A phenylalanine set in a helix among charged residues marks the site that this antibody Fv faces on L-rhamnose mutarotase from Elsinoe. All structures and binding outcomes described here are computational estimates, and none has been measured.

Target sequence: MSSPKRVCQIVRLKPETFAEYKKIHDEIWPEVLEAIKTVNIGDYSIFLDERDHTLIGVFKYFGNDFDGDMAKFRQNPSMQKWWKITDDMQDTLVKGSTGSTDEKGWWVNLPELFRLE

Starting Fv: VH: QVQLVQSGAEVKKPGASVKVSCKASGYDGTNHNTSWVRQAPGQGIEWMGWIYSNSGRTNYAQKVQGRVTMTTDRSTSTAYMDLRSLRSDDTAVYYCARYVRQPIEPGGYRDSMYVWGQGTTVTVSS VL: DVVMTQSPLSLPVTLGQPASISCRSSQSLKYEDGSPFLNWFQQRPGQSPRRLIYKASNRDSGVPDRFSGSGSGTDFTLKISRVEAEDVGFYYCMQYLQVPWTFGGGTKVEIK

Modelled complex:
Amino acid sequence: MSSPKRVCQIVRLKPETFAEYKKIHDEIWPEVLEAIKTVNIGDYSIFLDERDHTLIGVFKYFGNDFDGDMAKFRQNPSMQKWWKITDDMQDTLVKGSTGSTDEKGWWVNLPELFRLE
Amino acid sequence: QVQLVQSGAEVKKPGASVKVSCKASGYDGTNHNTSWVRQAPGQGIEWMGWIYSNSGRTNYAQKVQGRVTMTTDRSTSTAYMDLRSLRSDDTAVYYCARYVRQPIEPGGYRDSMYVWGQGTTVTVSS
Amino acid sequence: DVVMTQSPLSLPVTLGQPASISCRSSQSLKYEDGSPFLNWFQQRPGQSPRRLIYKASNRDSGVPDRFSGSGSGTDFTLKISRVEAEDVGFYYCMQYLQVPWTFGGGTKVEIK
């Protein structure tokens, strides 16, 4: 079996929104979960580095066309409604980006430096 | 430097409405959340409400619920607070405020600053 | 919503003497890392409020070292070690752990 692509990405959390951010993910919308699965994303975790309020998203991608699937993801209406809320809770590191639907990106992808299977 | 510039003073009669604007400059304000407060003469600060700039979701203080509408215009980095059915006890200085993070290179934030507008005096009198 | 309670409401002080202002929250202001998410603001007569202290104990840029904050959880204190004439005005605590941000009722510091 081939290993899935691993993605690690970061964005900053607005600290005053932590409780709301955690609650909305604890009560995540079923249509958001379905959208994530539909674009071949799994093993998704979000970690918080509380020192500088960095959210660290890590997931596996099991598909064959990452760029194509991410384009579909950005166009998903349920995801767009979801991101209108979560973008308000985050500060992007991507200059000039207007939100998660912007092709410039919102979360910054980090390079993988090492992998042990 | 981030500045919040509010619209000018207003004199209104009871029953009228007032709309106060709050424009951010000196920073990319496209994703800021805005709090609105007021201060009656000789009184402390009273929270009026909060608006998320992107989703437009609001949370209003119970005392003004039903009389206040907060909106944003992301293209101009401007937040608005519209207070209707004014009463004499709405006489106050109205402030907008934002919690603003100052970026540092190579892509973090040094300190967070709580930034206030200069205030807008609203006088409600017969 | 988090209720913030300040005391005293009025604090007359003698120049050069210490002042102490108390703030209590209806629930813990501890963030995930244990940091208290409490601000202190100063409002001089005729001016907009200015932040003095963030995270309960950290002085903002340009704030004199005679101002200090302490506390964690639900009980917080702002101290002025030696009150100066320019310290006259209102002082507010504010929690910023969660929306909506909520303020204490304020404490008026005045010279007797």
């Amino acid at each position: 079996m081939s290993s899935p692509k691993r993605v690690c990405q970061i964005v900053r959390l607005k600290p005053e929104t932590f409780a709301e951010y955690k609650k909305i993910h604890d009560e995540i919308w079923p249509e958001v979960l379905e959208a994530i699965k539909t674009v071949n994303i799994g093993d998704y975790s979000i970690f918080l580095d509380e020192r500088d309020h960095t959210l660290i998203g890590v997931f596996k991608y099991f598909g064959n066309d990452f760029d194509g699937d991410m384009a579909k993801f950005r166009q998903n209406p349920s995801m767009q409604k979801w991101w209108k809320i979560t973008d308000d809770m985050q500060d992007t590191l991507v200059k000039g980006s207007t939100g998660s639907t912007d092709e410039k990106g919102w979360w910054v992808n980090l390079p993988e430096l090492f992998r042990l299977e | 430097q981030v500045q919040l510039v509010q619209s000018g003073a207003e004199v209104k009669k009871p029953g009228a409405s007032v709309k106060v604007s709050c424009k951010a400059s000196g920073y990319d304000g496209t994703n800021h959340n805005t709090s609105w407060v007021r201060q009656a003469p000789g009184q402390g600060i009273e929270w009026m409400g909060w608006i998320y700039s992107n989703s437009g979701r609001t949370n209003y203080a119970q005392k003004v619920q039903g009389r206040v509408t907060m909106t944003t215009d992301r293209s101009t980095s401007t937040a608005y607070m519209d207070l209707r059915s004014l009463r004499s006890d709405d006489t106050a200085v109205y402030y907008c405020a934002r919690y603003v993070r100052q970026p540092i290179e190579p892509g973090g934030y040094r300190d967070s600053m709580y930034v206030w507008g200069q205030g807008t005096t609203v006088t409600v009198s017969s | 919503d988090v209720v913030m309670t300040q005391s005293p409401l009025s604090l007359p002080v003698t120049l050069g003497q210490p002042a102490s202002i108390s703030c209590r929250s209806s629930q813990s202001l501890k963030y995930e890392d244990g940091s208290p998410f409490l601000n202190w603001f100063q409002q001089r007569p005729g001016q907009s409020p200015r932040r003095l202290i963030y995270k309960a104990s950290n002085r903002d840029s340009g704030v004199p070292d005679r101002f200090s904050g302490s506390g964690s959880g639900t009980d917080f204190t702002l101290k002025i070690s030696r009150v100066e004439a320019e310290d006259v005005g209102f002082y507010y605590c504010m929690q910023y752990l969660q929306v909506p941000w909520t303020f204490g009722g304020g404490t008026k510091v005045e010279i007797k």

Numbering runs sequentially along each chain and follows no antibody scheme. In the starting model, light-chain Y31 rests against that phenylalanine, target F18. Heavy-chain CDR-H2 spans target E20, I85 and D88, while CDR-H3 meets target E16 and D91. Each mutant is made from and compared with the reference, the best design so far.

## Mutant 1: lysine in CDR-H2

When heavy-chain N54->K is applied, contact with the target should weaken. The asparagine hydrogen-bonds to the backbone of target K84 and, through its own backbone, to target D88. A long cationic side chain may fit poorly beside K84, but the mutant cannot be placed reliably enough to check this. The starting design remains the reference.

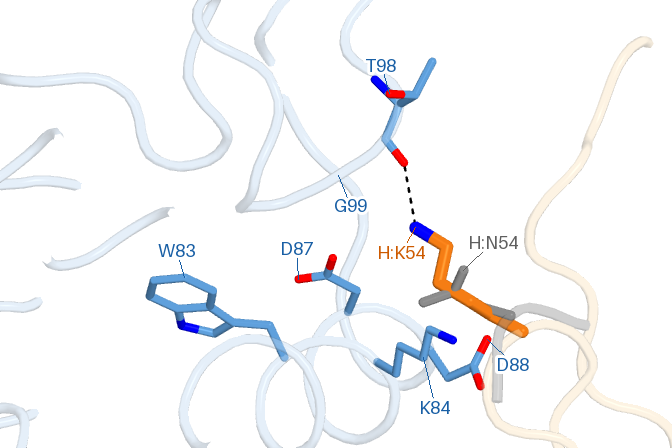
Heavy-chain N54->K near target K84, D87 and D88, with the old side chain gray, the new one orange and target residues blue. Only one of the repeated predictions is pictured each time, with dashes for its possible hydrogen bonds; only those that persist from model to model count as bonds in the text.

## Mutant 2: a longer acid in CDR-L1

For the Fv carrying light-chain D33->E, predicted association is favored over the reference. The aspartate only grazes target E50, and the glutamate makes no persistent contact, so local contacts do not explain the gain. Elsewhere, heavy-chain N33, W50 and Y52 settle against target E16, E20 and T17, respectively, while N33 loses its bond to the target D88 backbone. The substitution is kept.

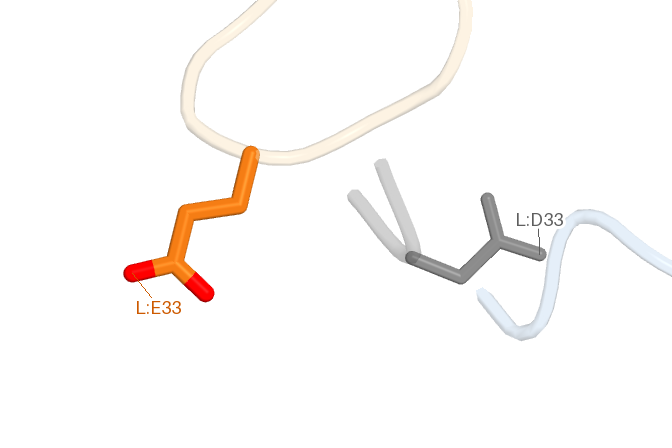
Light-chain D33->E, with the old binder laid onto the new pose and no target residue near enough to draw.

## Mutant 3: aromatics in both chains

Modeled here are heavy-chain R57->Y and light-chain Y31->F and F37->Y, which together appear to enhance binding. Heavy-chain position 57 gives up salt bridges to target E20 and D88, but the tyrosine hydrogen-bonds to E20 and lies against target I85 and M89, a nonpolar patch that plausibly suits a ring. Light-chain F31 retains target F18 and K22 and adds L48. Light-chain Y37 stays on target F18 while gaining hydrogen bonds to target E50 and H53. All three are carried forward, with their separate contributions unresolved.

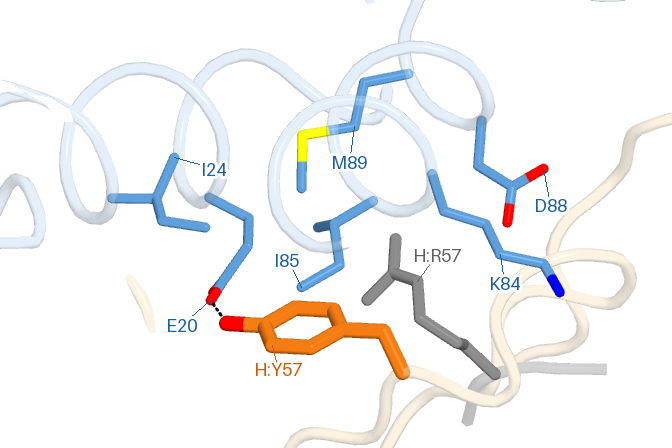
Heavy-chain R57->Y among target E20, I85, D88 and M89.

## Mutant 4: three basic side chains

With heavy-chain W50->K and N59->K and light-chain W101->R, the Fv is predicted to associate less readily than the reference. Heavy-chain K50 and light-chain R101 both form salt bridges with target E20. However, heavy-chain W50, Y57 and N59 previously engaged that glutamate, and those contacts disappear, while heavy-chain K59 lands near target K23. Repulsion and lost packing may outweigh the new ion pairs. The reference stands.

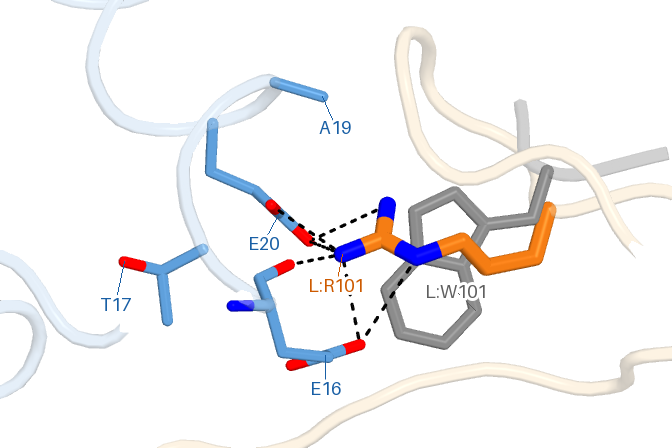
Light-chain W101->R beside target E16, T17, A19 and E20.

## Mutant 5: a hydroxyl in CDR-H2

In this Fv, heavy-chain Y52->F does not appreciably alter predicted binding. Phenylalanine keeps the tyrosine's contacts with target T17, D88 and M89 and adds I85, while light-chain V99 slips off target E20. The hydroxyl seems dispensable here, although the reference retains tyrosine.

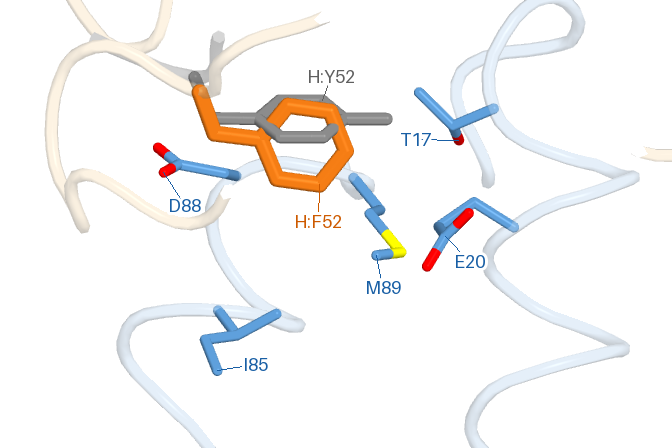
Heavy-chain Y52->F facing target T17, I85, D88 and M89.

## Mutant 6: ionizable residues in three loops

When heavy-chain Y99->H and light-chain G34->D and W101->R are applied, binding should weaken greatly. In the reference, heavy-chain Y99 leans on target E16, light-chain G34 skirts target E50, and light-chain W101 brushes target E16 and A19. An aspartate near E50 could be repelled, but with no dependable model of the complex the cause remains open. None is kept.

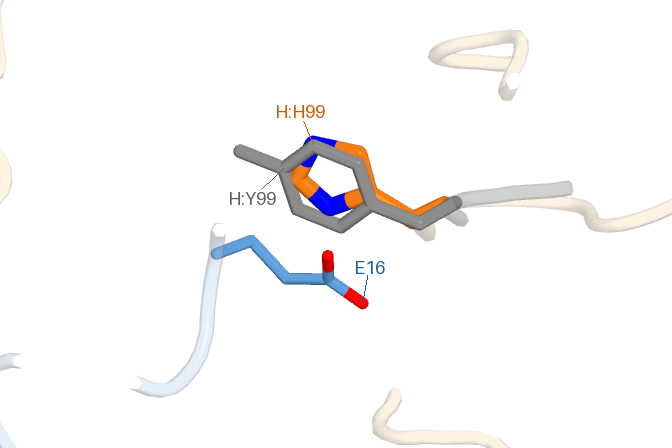
Heavy-chain Y99->H next to target E16.

## Mutant 7: CDR-H2, CDR-L1 and CDR-L3

For the Fv carrying heavy-chain N54->S and light-chain Y37->D and L97->W, computed association is strongly disfavored relative to the reference. Both original light-chain residues contact target F18, and Y37 also bonds to target E50 and H53. Aspartate removes a ring and may repel E50, while tryptophan may crowd F18. The heavy-chain change alters a residue whose backbone bonds to target D88. The mutant's placement is too uncertain to separate these effects, and the set is discarded.

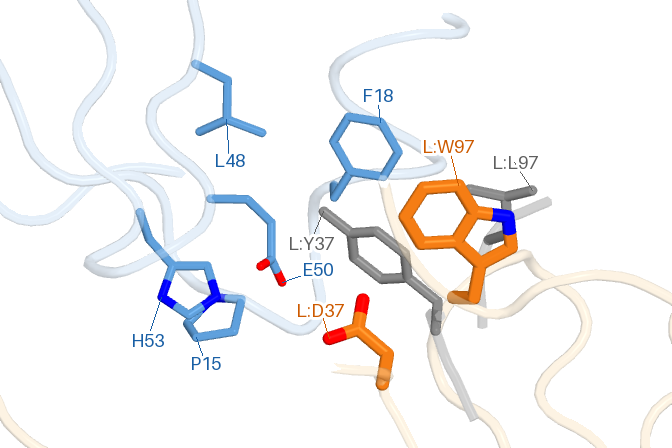
Light-chain Y37->D and L97->W around target P15, F18, E50 and H53.

## Mutant 8: an arginine and two leucines

This model combines heavy-chain Y99->R with light-chain Y37->L and Q98->L, and the set appears to impair binding. The arginine adds salt bridges to target E16 and D91. Light-chain L37 still meets target F18 but lacks the tyrosine's contacts with target E50 and H53, and light-chain position 98 remains marginal. Reduced coverage around F18 may outweigh the added charge pairing, even though light-chain S35 and K55 gain hydrogen bonds to E50. The reference is unchanged.

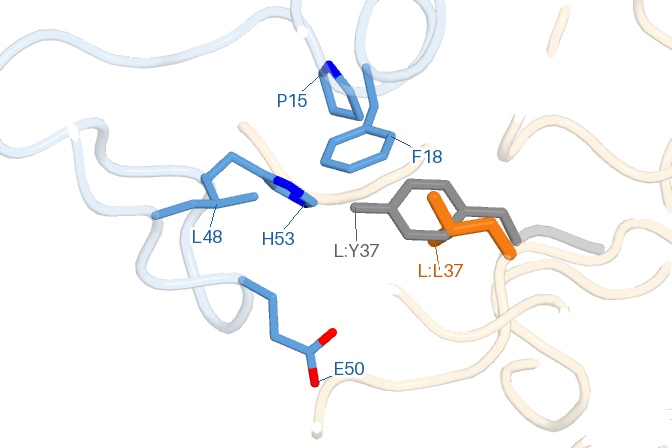
Light-chain Y37->L near target P15, F18, E50 and H53.

## Mutant 9: CDR-H2 and CDR-H3

With heavy-chain S55->G, D111->L and S112->L, the Fv is expected to associate far less readily than the reference. Heavy-chain S55 holds target D88 through both backbone and hydroxyl, whereas D111 and S112 lie at the fringe of target P15 and E16. Glycine removes that hydroxyl, and the leucines bring nonpolar bulk toward a charged surface. Either could matter, but no trustworthy arrangement emerges. The substitutions are dropped.

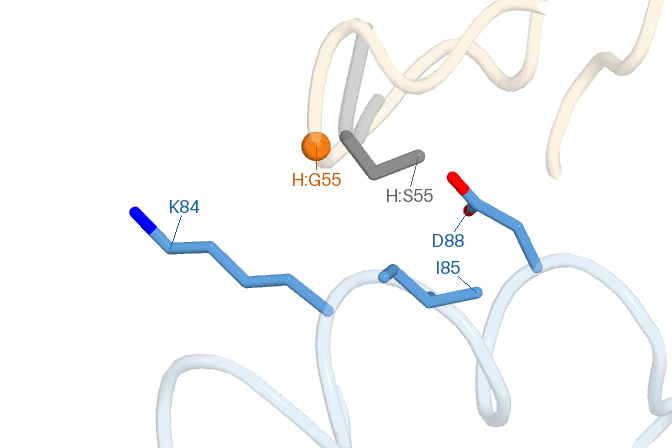
Heavy-chain S55->G beside target K84, I85 and D88.

## Mutant 10: CDR-H2 and both CDR3 loops

In this Fv, heavy-chain Y52->I and G108->T with light-chain Y96->R reduce predicted binding. Isoleucine keeps target D88 and M89 but no longer reaches T17, which heavy-chain W50 now contacts. Heavy-chain Y57 leaves target M89, and light-chain K55 loses its salt bridge to target E50. The other two substituted positions make little or no contact before or after. Loss of the ring is thus a plausible, though unisolated, cause. The reference stays.

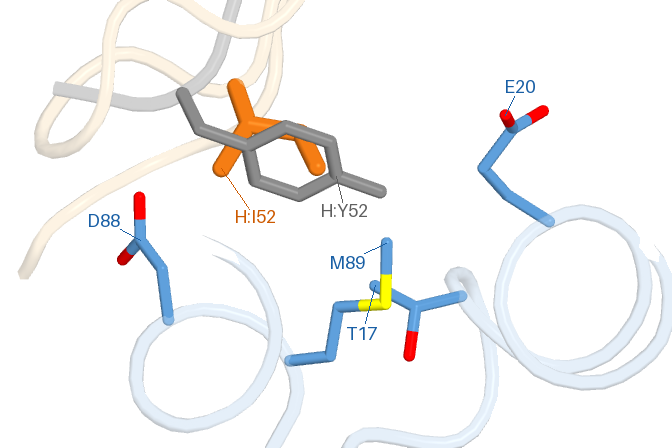
Heavy-chain Y52->I facing target T17, E20, D88 and M89.

## Mutant 11: glycine alone in CDR-H2

When heavy-chain S55->G is applied by itself, contact with the target should weaken. The serine's hydrogen bonds to target D88 and its packing against target K84 and I85 give way to glancing contact. A small hydroxyl side chain therefore seems well matched to this carboxylate. The decline is milder than in mutant 9, suggesting that one or both leucines added to the cost there. Serine is retained.

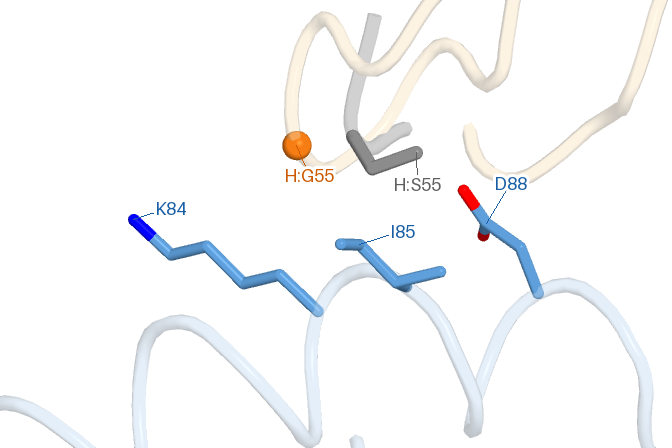
Heavy-chain S55->G alone, with target K84, I85 and D88.

## Mutant 12: both CDR3 loops

For the Fv carrying heavy-chain Y99->H and S112->G and light-chain V99->W, predicted association is disfavored relative to the reference. Histidine stays against target E16 and adds a hydrogen bond, while glycine loses the serine's faint contact with it. Light-chain V99 fits against target A19 and E20, but tryptophan merely skims A19, perhaps because it is too bulky for this helix face. None is carried forward.

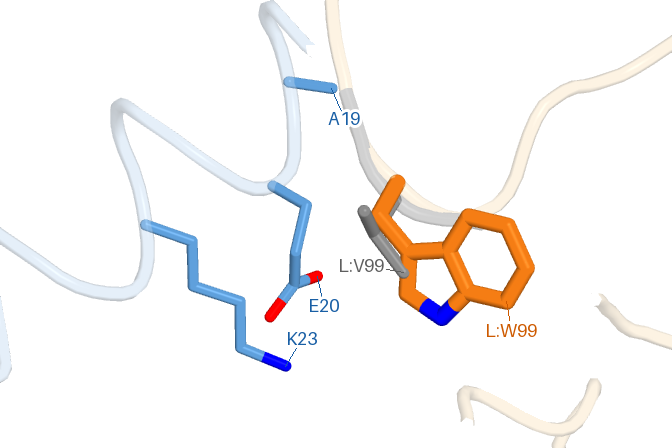
Light-chain V99->W near target A19, E20 and K23.

## Mutant 13: an indole in CDR-L1

Modeled here is light-chain Y37->W, and it appears to enhance binding. Tryptophan forgoes the tyrosine's hydrogen bonds to target E50 and H53, stays against F18 and E50, and extends to target P15. Heavy-chain N59 also gains packing with target E20. Broad aromatic coverage seems more valuable here than the hydrogen bonds, consistent with the poorer predictions for sets containing leucine or aspartate at this position. This mutant becomes the reference.

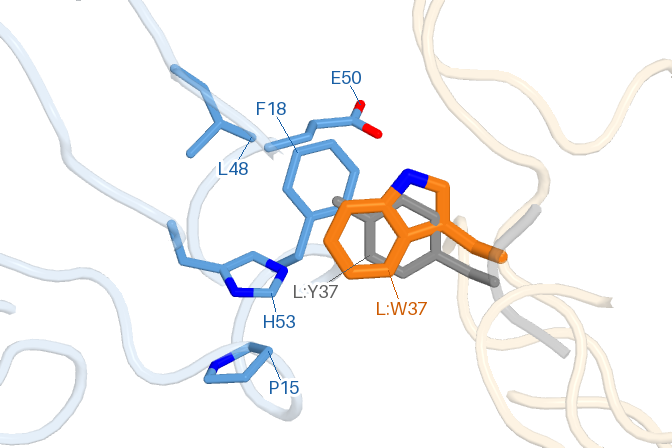
Light-chain Y37->W among target P15, F18, E50 and H53.

## Mutant 14: histidine in CDR-H3

The heavy-chain R101->H mutant is predicted to associate about as readily as the reference. Histidine preserves contact with target K14 and replaces salt bridges to target E16 and D91 with a hydrogen bond to E16. Those ion pairs may contribute little net energy from this position, since pairing charges also costs hydration. Arginine remains in the reference.

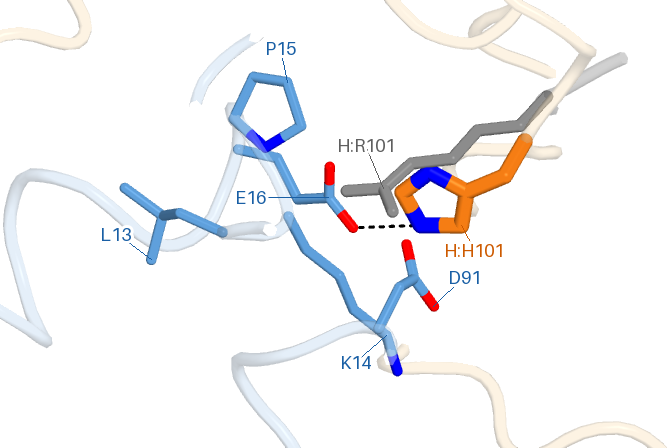
Heavy-chain R101->H beside target K14, E16 and D91.

## Mutant 15: charges in both chains

In this Fv, heavy-chain N31->K and S112->R with light-chain Q98->E boost predicted binding. Heavy-chain R112, where serine had no stable contact, takes over from heavy-chain R101, lying along target K14 and pairing with target E16 and D91. Light-chain position 98 exchanges a faint contact with target A19 for a salt bridge to target K22, which also bonds to the light-chain L97 backbone. Heavy-chain K31 loses a backbone bond to target K14 and only grazes target T98 and W106. Better charge matching may explain the gain, but no substitution is isolated. All three are kept.

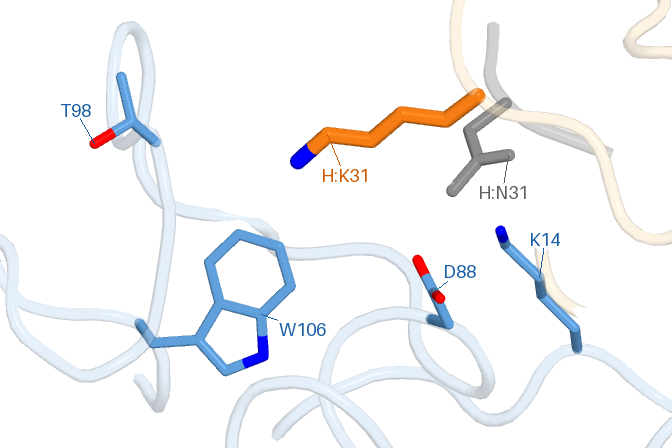
Heavy-chain N31->K near target K14, D88, T98 and W106.

## The resulting design

Mutant 15 is the best design overall and is predicted to bind far better than the start, with moderate confidence in its modeled interface. It carries heavy-chain N31->K, R57->Y and S112->R, and light-chain Y31->F, D33->E, F37->W and Q98->E.

Final Fv: VH: QVQLVQSGAEVKKPGASVKVSCKASGYDGTKHNTSWVRQAPGQGIEWMGWIYSNSGYTNYAQKVQGRVTMTTDRSTSTAYMDLRSLRSDDTAVYYCARYVRQPIEPGGYRDRMYVWGQGTTVTVSS VL: DVVMTQSPLSLPVTLGQPASISCRSSQSLKFEEGSPWLNWFQQRPGQSPRRLIYKASNRDSGVPDRFSGSGSGTDFTLKISRVEAEDVGFYYCMQYLEVPWTFGGGTKVEIK

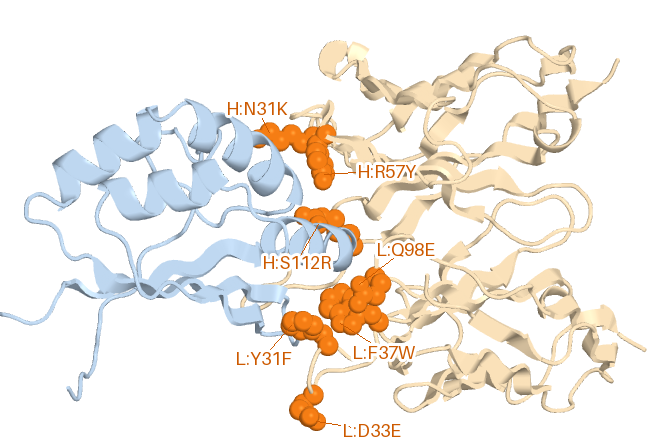
The final complex, with the target pale blue, the binder pale orange and side chains that differ from the start as orange spheres.

The predictions favor aromatic coverage of two nonpolar patches. Around target P15 and F18, this means tryptophan at light-chain 37, accompanied by light-chain F31 and L97. Around target I85 and M89, it means rings at heavy-chain 52 and 57, with tyrosine or phenylalanine serving about equally at 52.

Around these patches, the favored design supplies specific polar partners: heavy-chain S55 for target D88, heavy-chain Y57 and N59 for target E20, a heavy-chain CDR-H3 arginine for target E16 and D91, light-chain K55 for target E50, and light-chain E98 for target K22.

The predictions directly disfavor lysine at heavy-chain 54 and glycine at heavy-chain 55. More tentatively, because the evidence comes from combined substitutions, they argue against removing the rings at heavy-chain 52 or 99 or light-chain 37 or 101, placing tryptophan at light-chain 97 or 99, and crowding positive charges around target E20, where target K23 lies close by.